Designing a minibinder against a DUF1905 domain-containing protein

Our target is a DUF1905 domain-containing protein, with this sequence: MQLRFTAQLWQWQVRTDSWWFVTVPPDLSDELAELPLPPRGFGSIKVRVTIGSTRWETSVFPSDERKAYVLPVKKAVRAAEGIADGGTVDVMLEPVR

The binder we start from has 63 residues: QPPFFFPGFFRRMLEIVAEFAEEAREESGSDDEEEDFDDVIEENSEARRRMRALYRSAAAAQQ

Computed backbone of the complex, before any changes:
């Protein structure tokens, strides 16, 4: 199963930390939510992500505010792909069992 | 019930992760390195335990 979408980076600040995410479109988030995956106990789904030439493993996390999963895009990926703050990226996700 | 319908879950999750990210920076002695969101979770069993407790509490409140 491969999910492909284009999304804009957005920032969240909490305490002394700031992280960047993209939102998995709600229709694709619904598909992810239906997968029979092993539970982690907090609702996240492990995925392999491809953006540009960069491929890594992470998790998508549920967001009640966005009614969708969100994907953290770490600093090393943003730097390697030259993604500007608030930039738009093409994302491919593969759920990992 | 899909987990992204739990009011306030995302903000509370971020607060938990931020607490452990701050502790990781203090223990390493490097105060300007960005802790990756997912790495904090994967590297800290207590963070995962608190996230599981948060999730269970939110799910129970929806019952």
């Amino acid at each position: 199963m491969q999910l492909r979408f284009t999304a804009q980076l957005w920032q969240w600040q909490v305490r002394t930390d700031s992280w960047w995410f993209v939102t998995v479109p709600p229709d694709l988030s619904d598909e992810l939510a239906e997968l029979p995956l092993p539970p982690r106990g907090f609702g996240s789904i492990k995925v392999r992500v491809t953006i540009g030439s960069t491929r890594w493993e992470t998790s998508v996390f549920p967001s009640d505010e966005r009614k969708a999963y969100v994907l953290p895009v770490k600093k090393a990926v943003r730097a390697a792909e030259g993604i500007a703050d608030g930039g738009t990226v093409d994302v491919m996700l593969e759920p990992v069992r | 019930q899909p987990p992204f319908f739990f009011p306030g879950f995302f903000r509370r999750m971020l607060e938990i992760v931020a607490e452990f990210a701050e502790e990781a920076r203090e223990e390493s002695g490097s105060d300007d390195e960005e802790e990756d969101f997912d790495d904090v979770i994967e590297e800290n069993s207590e963070a995962r335990r608190r996230m599981r407790a948060l999730y269970r509490s939110a799910a129970a409140a929806q019952q």

All the structures and effects here come from computational prediction rather than measurement, and real binding may differ.

We begin with S28->A/M51->L in the binder. S28, in helix 1, has no lasting contact with the target, while M51, in helix 3, rests against target F42. When the pair is introduced, predicted binding improves. L51 still meets target F42, and A28 stays out of the interface. Leucine may fit the ring with less flexibility, or alanine may steady its helix; we cannot separate the two. This mutant becomes the parent, the design we build on and compare against.

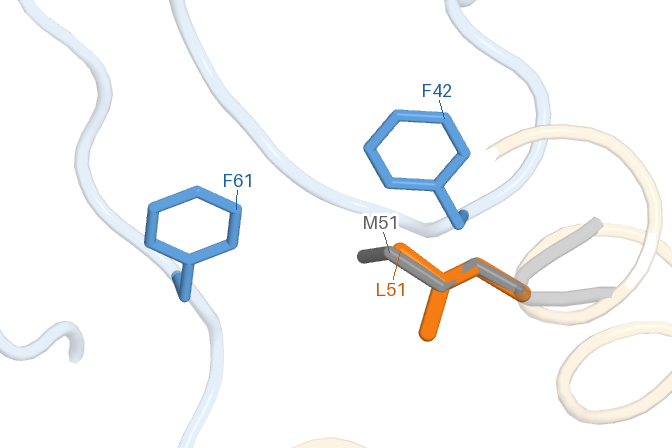
Binder M51->L beside target F42 and F61, with the old side chain gray, the new one orange and the target's residues blue. These views use one predicted model apiece and draw its polar contacts as dashes; only those that persist from model to model count as bonds in the text.

Next is F10->W/L14->V, both in helix 1. Binder F10 lies among target W10, F21, S63 and V70, with a backbone hydrogen bond to target D64, and binder L14 touches target W12, V14, W19 and F21. The substitutions leave the modelled hold on the target tighter, and we keep both. The tryptophan retains the phenylalanine's contacts and adds target W12, while the valine gives up target W19 and F21. Plausibly the larger ring fills this aromatic patch better, and a smaller neighbour one turn away makes room for it.

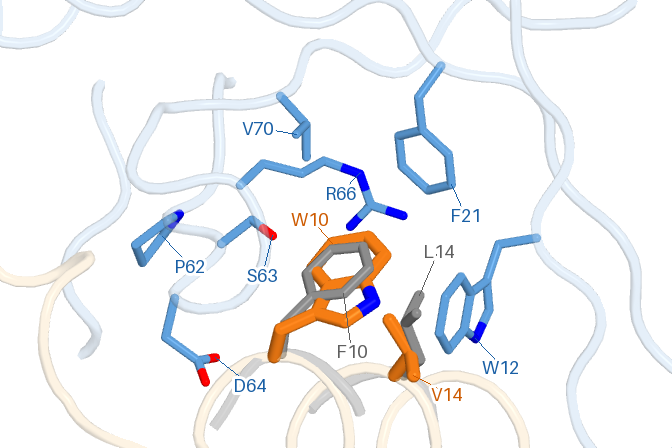
Binder F10->W/L14->V, with target residues including W12, F21, S63, D64 and V70.

Now consider F4->P/E35->L/A58->K. F4, in the binder's opening loop, spreads over target S29, A33, P62, K67, A68 and Y69. Binder loop residue E35 makes a backbone hydrogen bond to target W19, and A58, in helix 3, has no steady partner. Introducing these raises the predicted affinity, so all three go forward. P4 touches only target A33, L35 keeps the backbone bond, and K58 stays free. The contacts do not explain the gain, though proline may stiffen the loop.

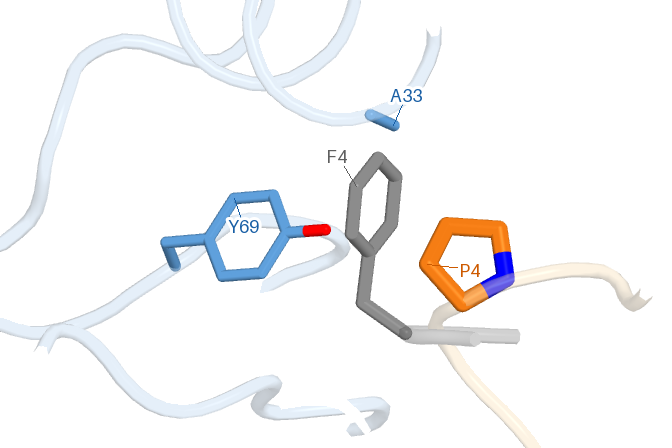
Binder F4->P near target A33 and Y69, with the old binder overlaid on the new pose.

In Q1->H/R48->D, we change the binder's first residue, which has no stable contact, and a helix 3 arginine that lies against target F42. The prediction flags this mutant as probably looser than the parent, and we drop it. H1 only grazes target A33, D48 hardly reaches target F42, and binder R52 loses that ring too. A short, charged aspartate is likely a poor replacement for arginine's long chain against an aromatic surface.

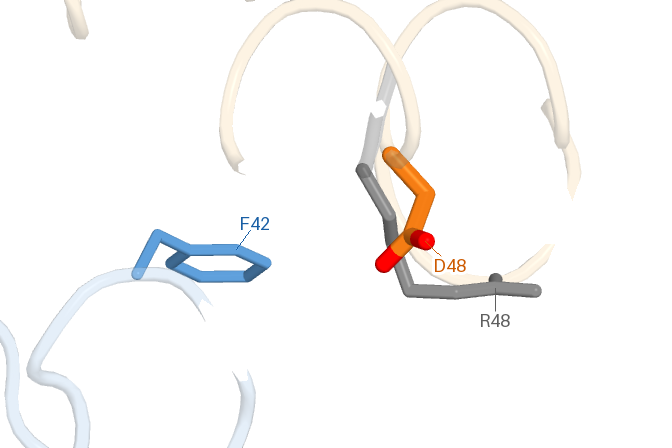
Binder R48->D beside target F42.

That brings us to E23->R/D31->P/I41->V. E23, in helix 1, and D31, in the following loop, do not engage the target; I41, in helix 2, sits against target F42 and F61. In this binder, the combination boosts computed binding and gives us a new parent. V41 keeps both aromatic partners, R23 and P31 remain unengaged, and binder E34 loses a salt bridge to target R78. Nothing in those contacts accounts for the result, which may come from the binder's own fold.

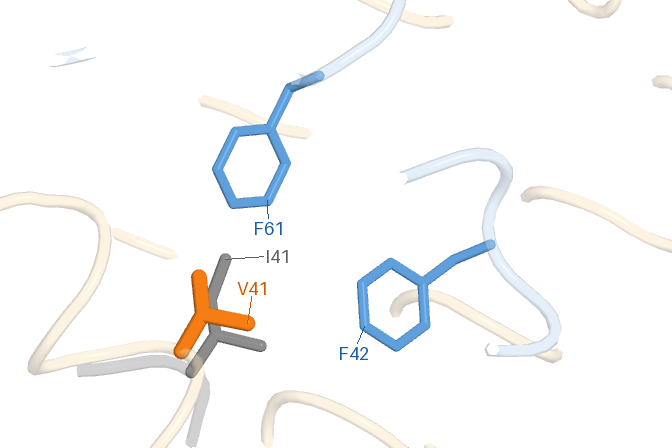
Binder I41->V with target F42 and F61.

What about F9->D/E34->D? F9, in helix 1, contacts target F42 and P62 and makes a backbone hydrogen bond to target D64. Binder loop residue E34 forms a salt bridge with target K75. When these enter the parent, predicted binding declines sharply, and the parent stays. D34 still pairs with target K75, but D9 loses the ring's contacts and puts a negative charge near target D64. Binder F5 also comes away from target P62, D64 and K67. Lost packing and charge repulsion at position 9 are the likely causes.

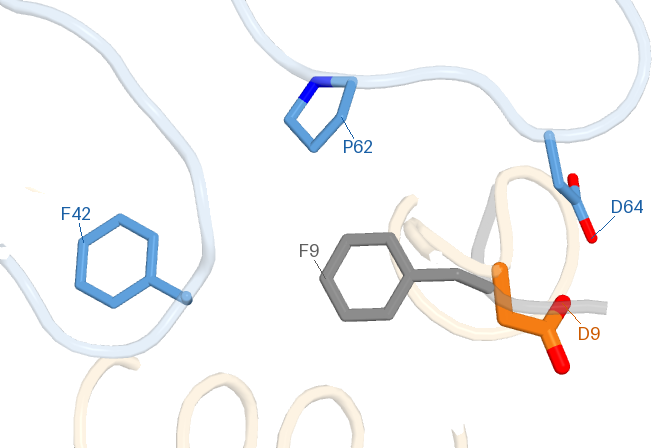
Binder F9->D among target F42, P62 and D64.

Take F6->P/F20->A/E34->V. F6, in the opening loop, just brushes target D64; F20, in helix 1, has no regular contact; and E34 pairs with target K75. These leave the expected hold about as it was, so we do not adopt them. P6 and A20 gain no partners, while V34 touches target K75 without the charge pairing. That salt bridge seems dispensable, although a new contact between binder E19 and target R15 could be compensating.

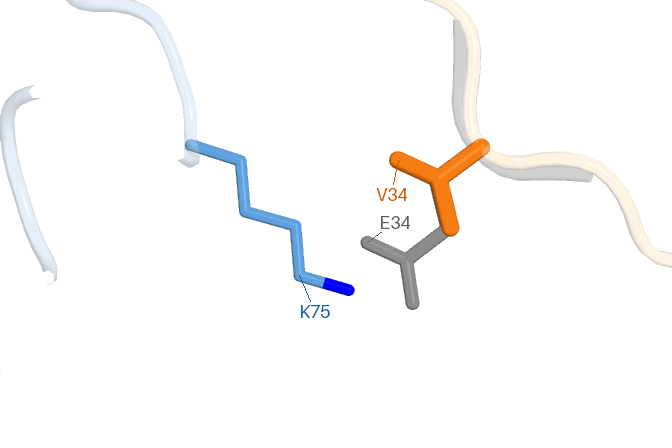
Binder E34->V next to target K75.

F9->P/E34->G again replaces the binder's ring on target F42 and P62 and its acid beside target K75. Introducing the pair lowers the modelled affinity greatly, and we discard it. P9 scarcely meets target D64, G34 loses touch with the target, and binder G8 no longer makes its backbone hydrogen bond to target D64. Proline has neither an aromatic ring nor a backbone NH, so it probably disturbs both packing and hydrogen bonding here.

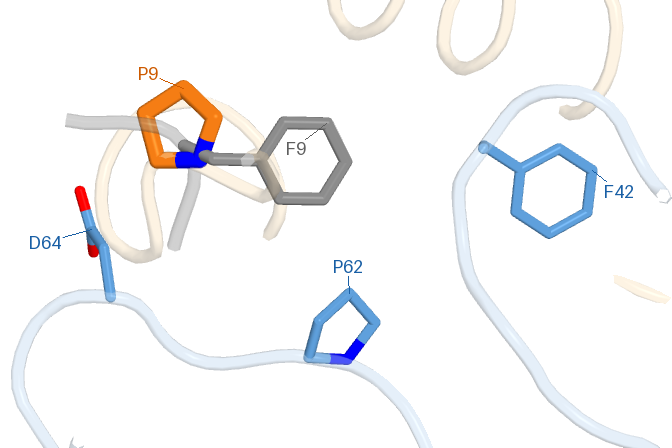
Binder F9->P with target F42, P62 and D64.

With F9->Y/A21->V, the ring on target F42 and P62 gains a hydroxyl, and we enlarge a helix 1 alanine that skims target D17 and W19. This one is flagged in the prediction as probably looser than the parent, which we retain. Y9 keeps target P62 and D64, but trades packing against target F42 for a hydrogen bond to its backbone. V21 presses on target D17 and W19, while binder A18 loses target W19 and binder F37 loses target P72. Either added group might push the binder out of its seat.

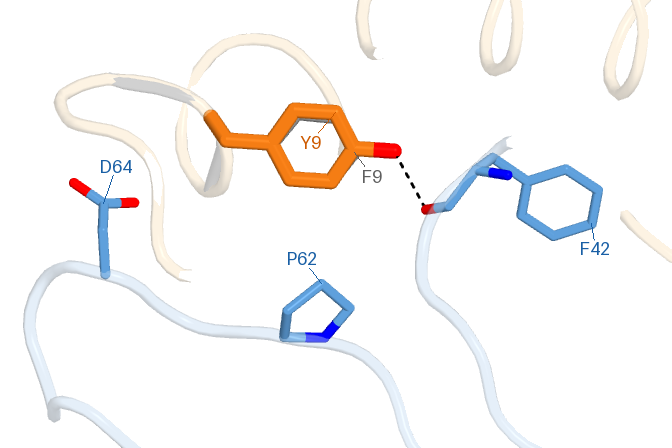
Binder F9->Y alongside target F42, P62 and D64.

We turn to R25->L/D36->Y. R25, in helix 1, hydrogen-bonds to target T16 and forms a salt bridge with target D17. Binder loop residue D36 touches target K74 and bonds to the backbone of target K75. In this binder, the pair strongly reduces predicted binding and is set aside. Y36 reaches target W19, P72, V73 and K74, and hydrogen-bonds to target R78 and the backbone of W20 and V73. But L25 holds nothing, and binder E15 and A18 slip off target V14. Apparently a well-connected new side chain cannot make up for a loosened helix 1.

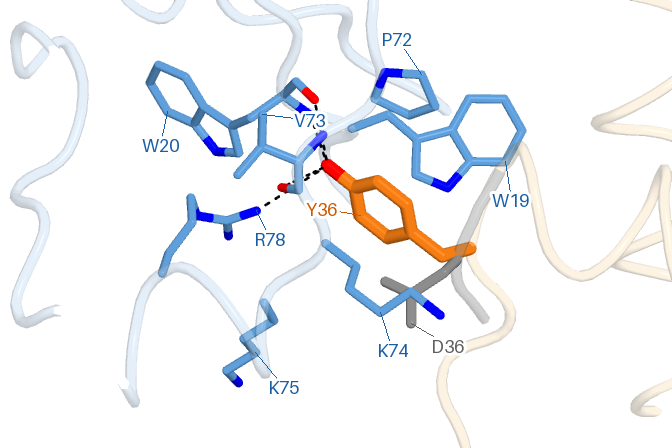
Binder D36->Y with target W19, W20, P72, V73, K74, K75 and R78.

D36->E/E42->D lengthens the binder's acid beside target K74 and K75, and shortens a helix 2 acid that pairs with target R40. When we make these swaps, computed binding declines steeply, so neither is kept. E36 has the same partners as before, but D42 no longer reaches target R40, and binder D38 loses a salt bridge to target K74. The charges are unchanged, which suggests that side-chain length matters at one or both positions.

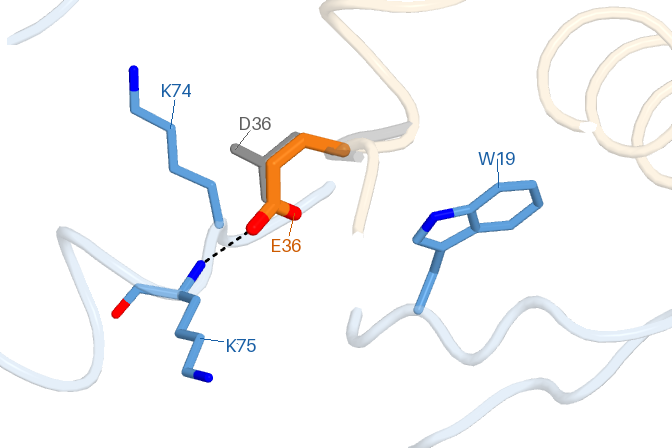
Binder D36->E near target W19, K74 and K75.

Now F9->L/Y55->A. F9 lies on target F42 and P62, and Y55, in helix 3, covers target G41, F42 and G43. The substitutions leave the predicted hold much looser, and the parent stands. L9 keeps target P62 and the backbone bond to D64 but misses F42, while A55 touches target F42 alone. Both rings probably help enclose this target loop, whose glycines expose backbone that a flat side chain can lie against.

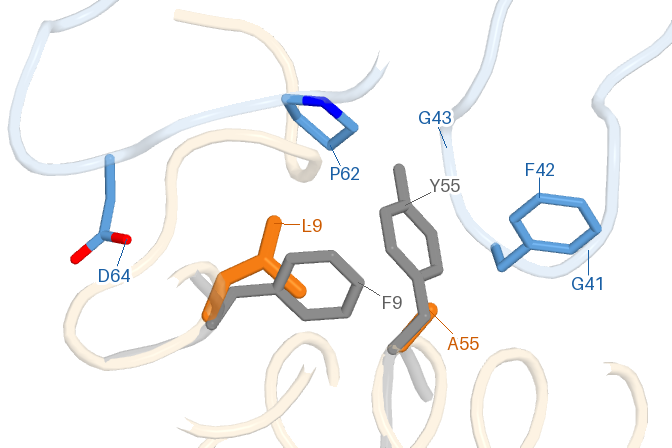
Binder F9->L/Y55->A with target G41, F42, G43, P62 and D64.

In F6->L/E26->R/Y55->W, we replace that same tyrosine over target G41 to G43, along with F6, lightly touching target D64, and E26, unengaged in helix 1. Introducing them keeps the expected affinity roughly level, and we stay with the parent. L6 and R26 find no new partners. W55 covers the same loop and extends to target P62, so it seems either large aromatic can serve here.

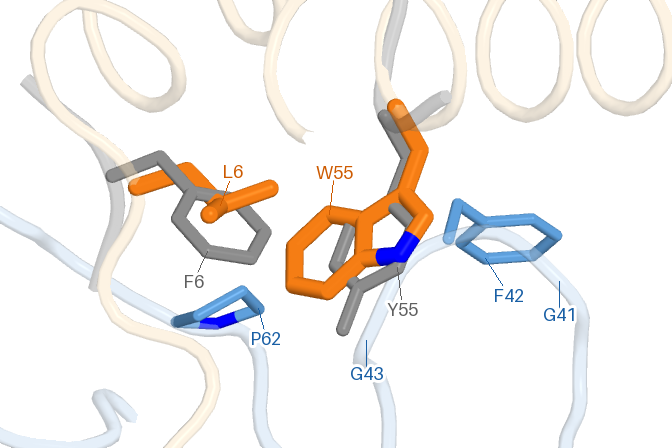
Binder F6->L/Y55->W with target G41, F42, G43 and P62.

E33->L/N44->S/A53->E changes two binder loop residues and one in helix 3, none in sustained contact with the target. By prediction, the mutant is probably indistinguishable from the parent, and it is not carried forward. The new side chains also stay clear of the target, which presumably explains the tolerance.

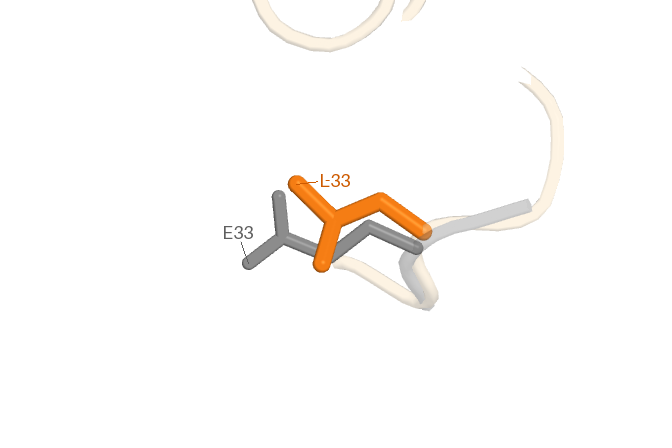
Binder E33->L, with no target residue near enough to draw.

Next comes F9->S/R25->S/E42->V. In the parent, F9 meets target F42 and P62, R25 holds target T16 and D17, and E42 pairs with target R40. In this binder, the three together reduce modelled binding severely, and we reject them. S9 only grazes target D64, and S25 and V42 lose their partners. Binder E22 now bonds to target T16 but sits near the like charge of target D17. Lost packing and lost salt bridges probably both contribute.

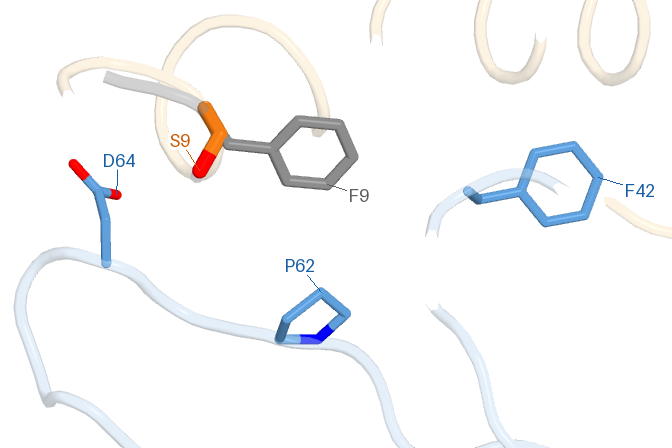
Binder F9->S near target F42, P62 and D64.

Consider F9->W/W10->H/E42->T. Besides the ring on target F42 and P62 and the acid on target R40, this changes the binder tryptophan nestled among target W10, W12, F21, S63 and V70. When these go in, predicted binding declines markedly, and the parent remains. W9 keeps its partners and adds a hydrogen bond to the backbone of target P62. H10 bonds to target S63 but loses target F21, T42 lets go of target R40, and binder R11 loses target E65. The new hydrogen bonds apparently do not repay those losses, though we cannot blame any one substitution.

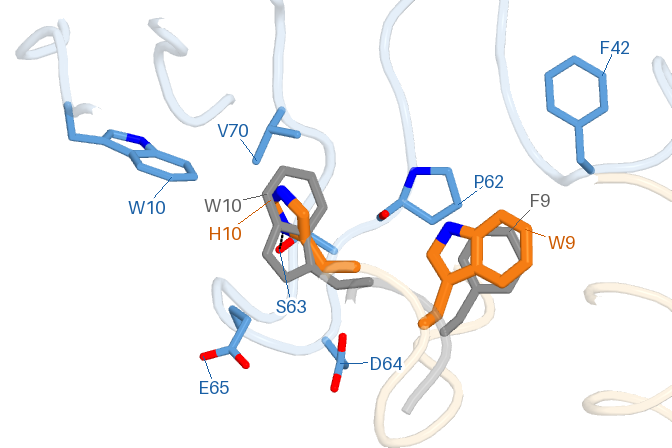
Binder F9->W/W10->H with target W10, F42, P62, S63, D64, E65 and V70.

F6->M/A21->M alters two light contacts, binder F6 with target D64 and binder A21 with target D17 and W19. The pair leaves the computed hold looser than the parent's and is not kept. M6 stays marginal, while M21 leans on target D17 and W19. Binder R25 loses its hydrogen bond to target T16, binder L35 its backbone bond to target W19, and binder F9 its contact with target F42. As with valine, extra bulk at position 21 may displace its neighbours.

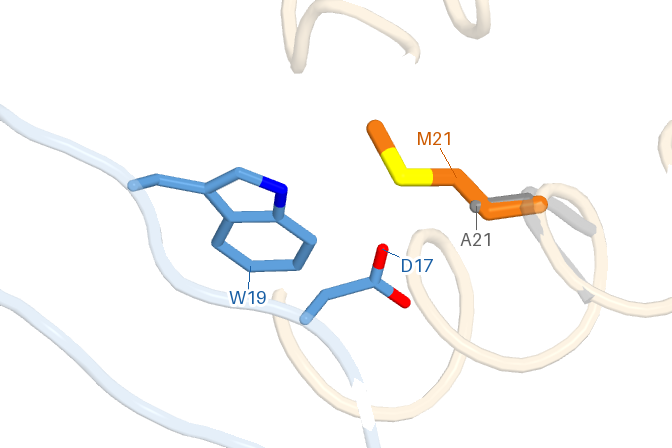
Binder A21->M beside target D17 and W19.

The best design overall is therefore the fifth mutant, which is predicted to bind far better than the start. It carries F4->P/F10->W/L14->V/E23->R/S28->A/D31->P/E35->L/I41->V/M51->L/A58->K, and reads: QPPPFFPGFWRRMVEIVAEFAERAREEAGSPDEELDFDDVVEENSEARRRLRALYRSKAAAQQ

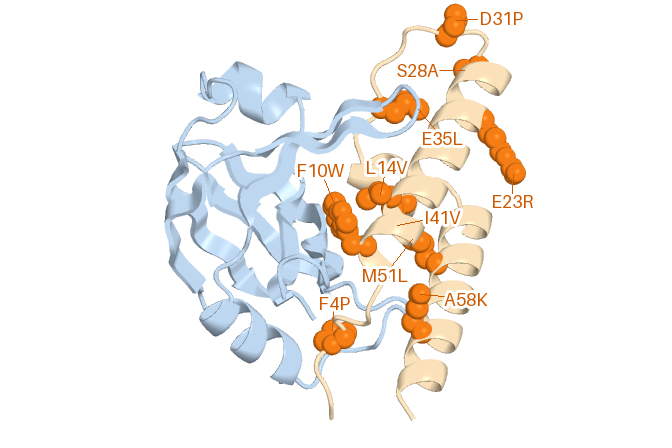
The whole final complex, with the target pale blue, the binder pale orange and the side chains that differ from the start as orange spheres.

So what does this target want? The predictions favor an aromatic core: binder F9 on target F42 and P62, binder W10 among target W10, W12 and F21, and backbone hydrogen bonds from binder positions 8 to 10 to target D64. Binder F5, against target P62 and Y69, and binder F37, against target W19, F21 and F61, extend that core, though neither is varied here. Valines at binder positions 14 and 41 and leucine at 51 fit alongside. Over the target's G41 to G43 loop, the predictions favor a long side chain at binder position 48 and a large aromatic at 55.

Around the edge, they favor polar side chains with suitable reach: binder R25 for target T16 and D17, binder E42 for target R40, and binder D36 by target K74 and K75. They disfavor replacing binder F9, especially with an acid beside target D64, enlarging binder A21, shrinking binder W10 or Y55, and giving up the salt bridges to target D17 and R40. Since every mutant carries several substitutions, each of these preferences remains an inference from their combined predicted effects.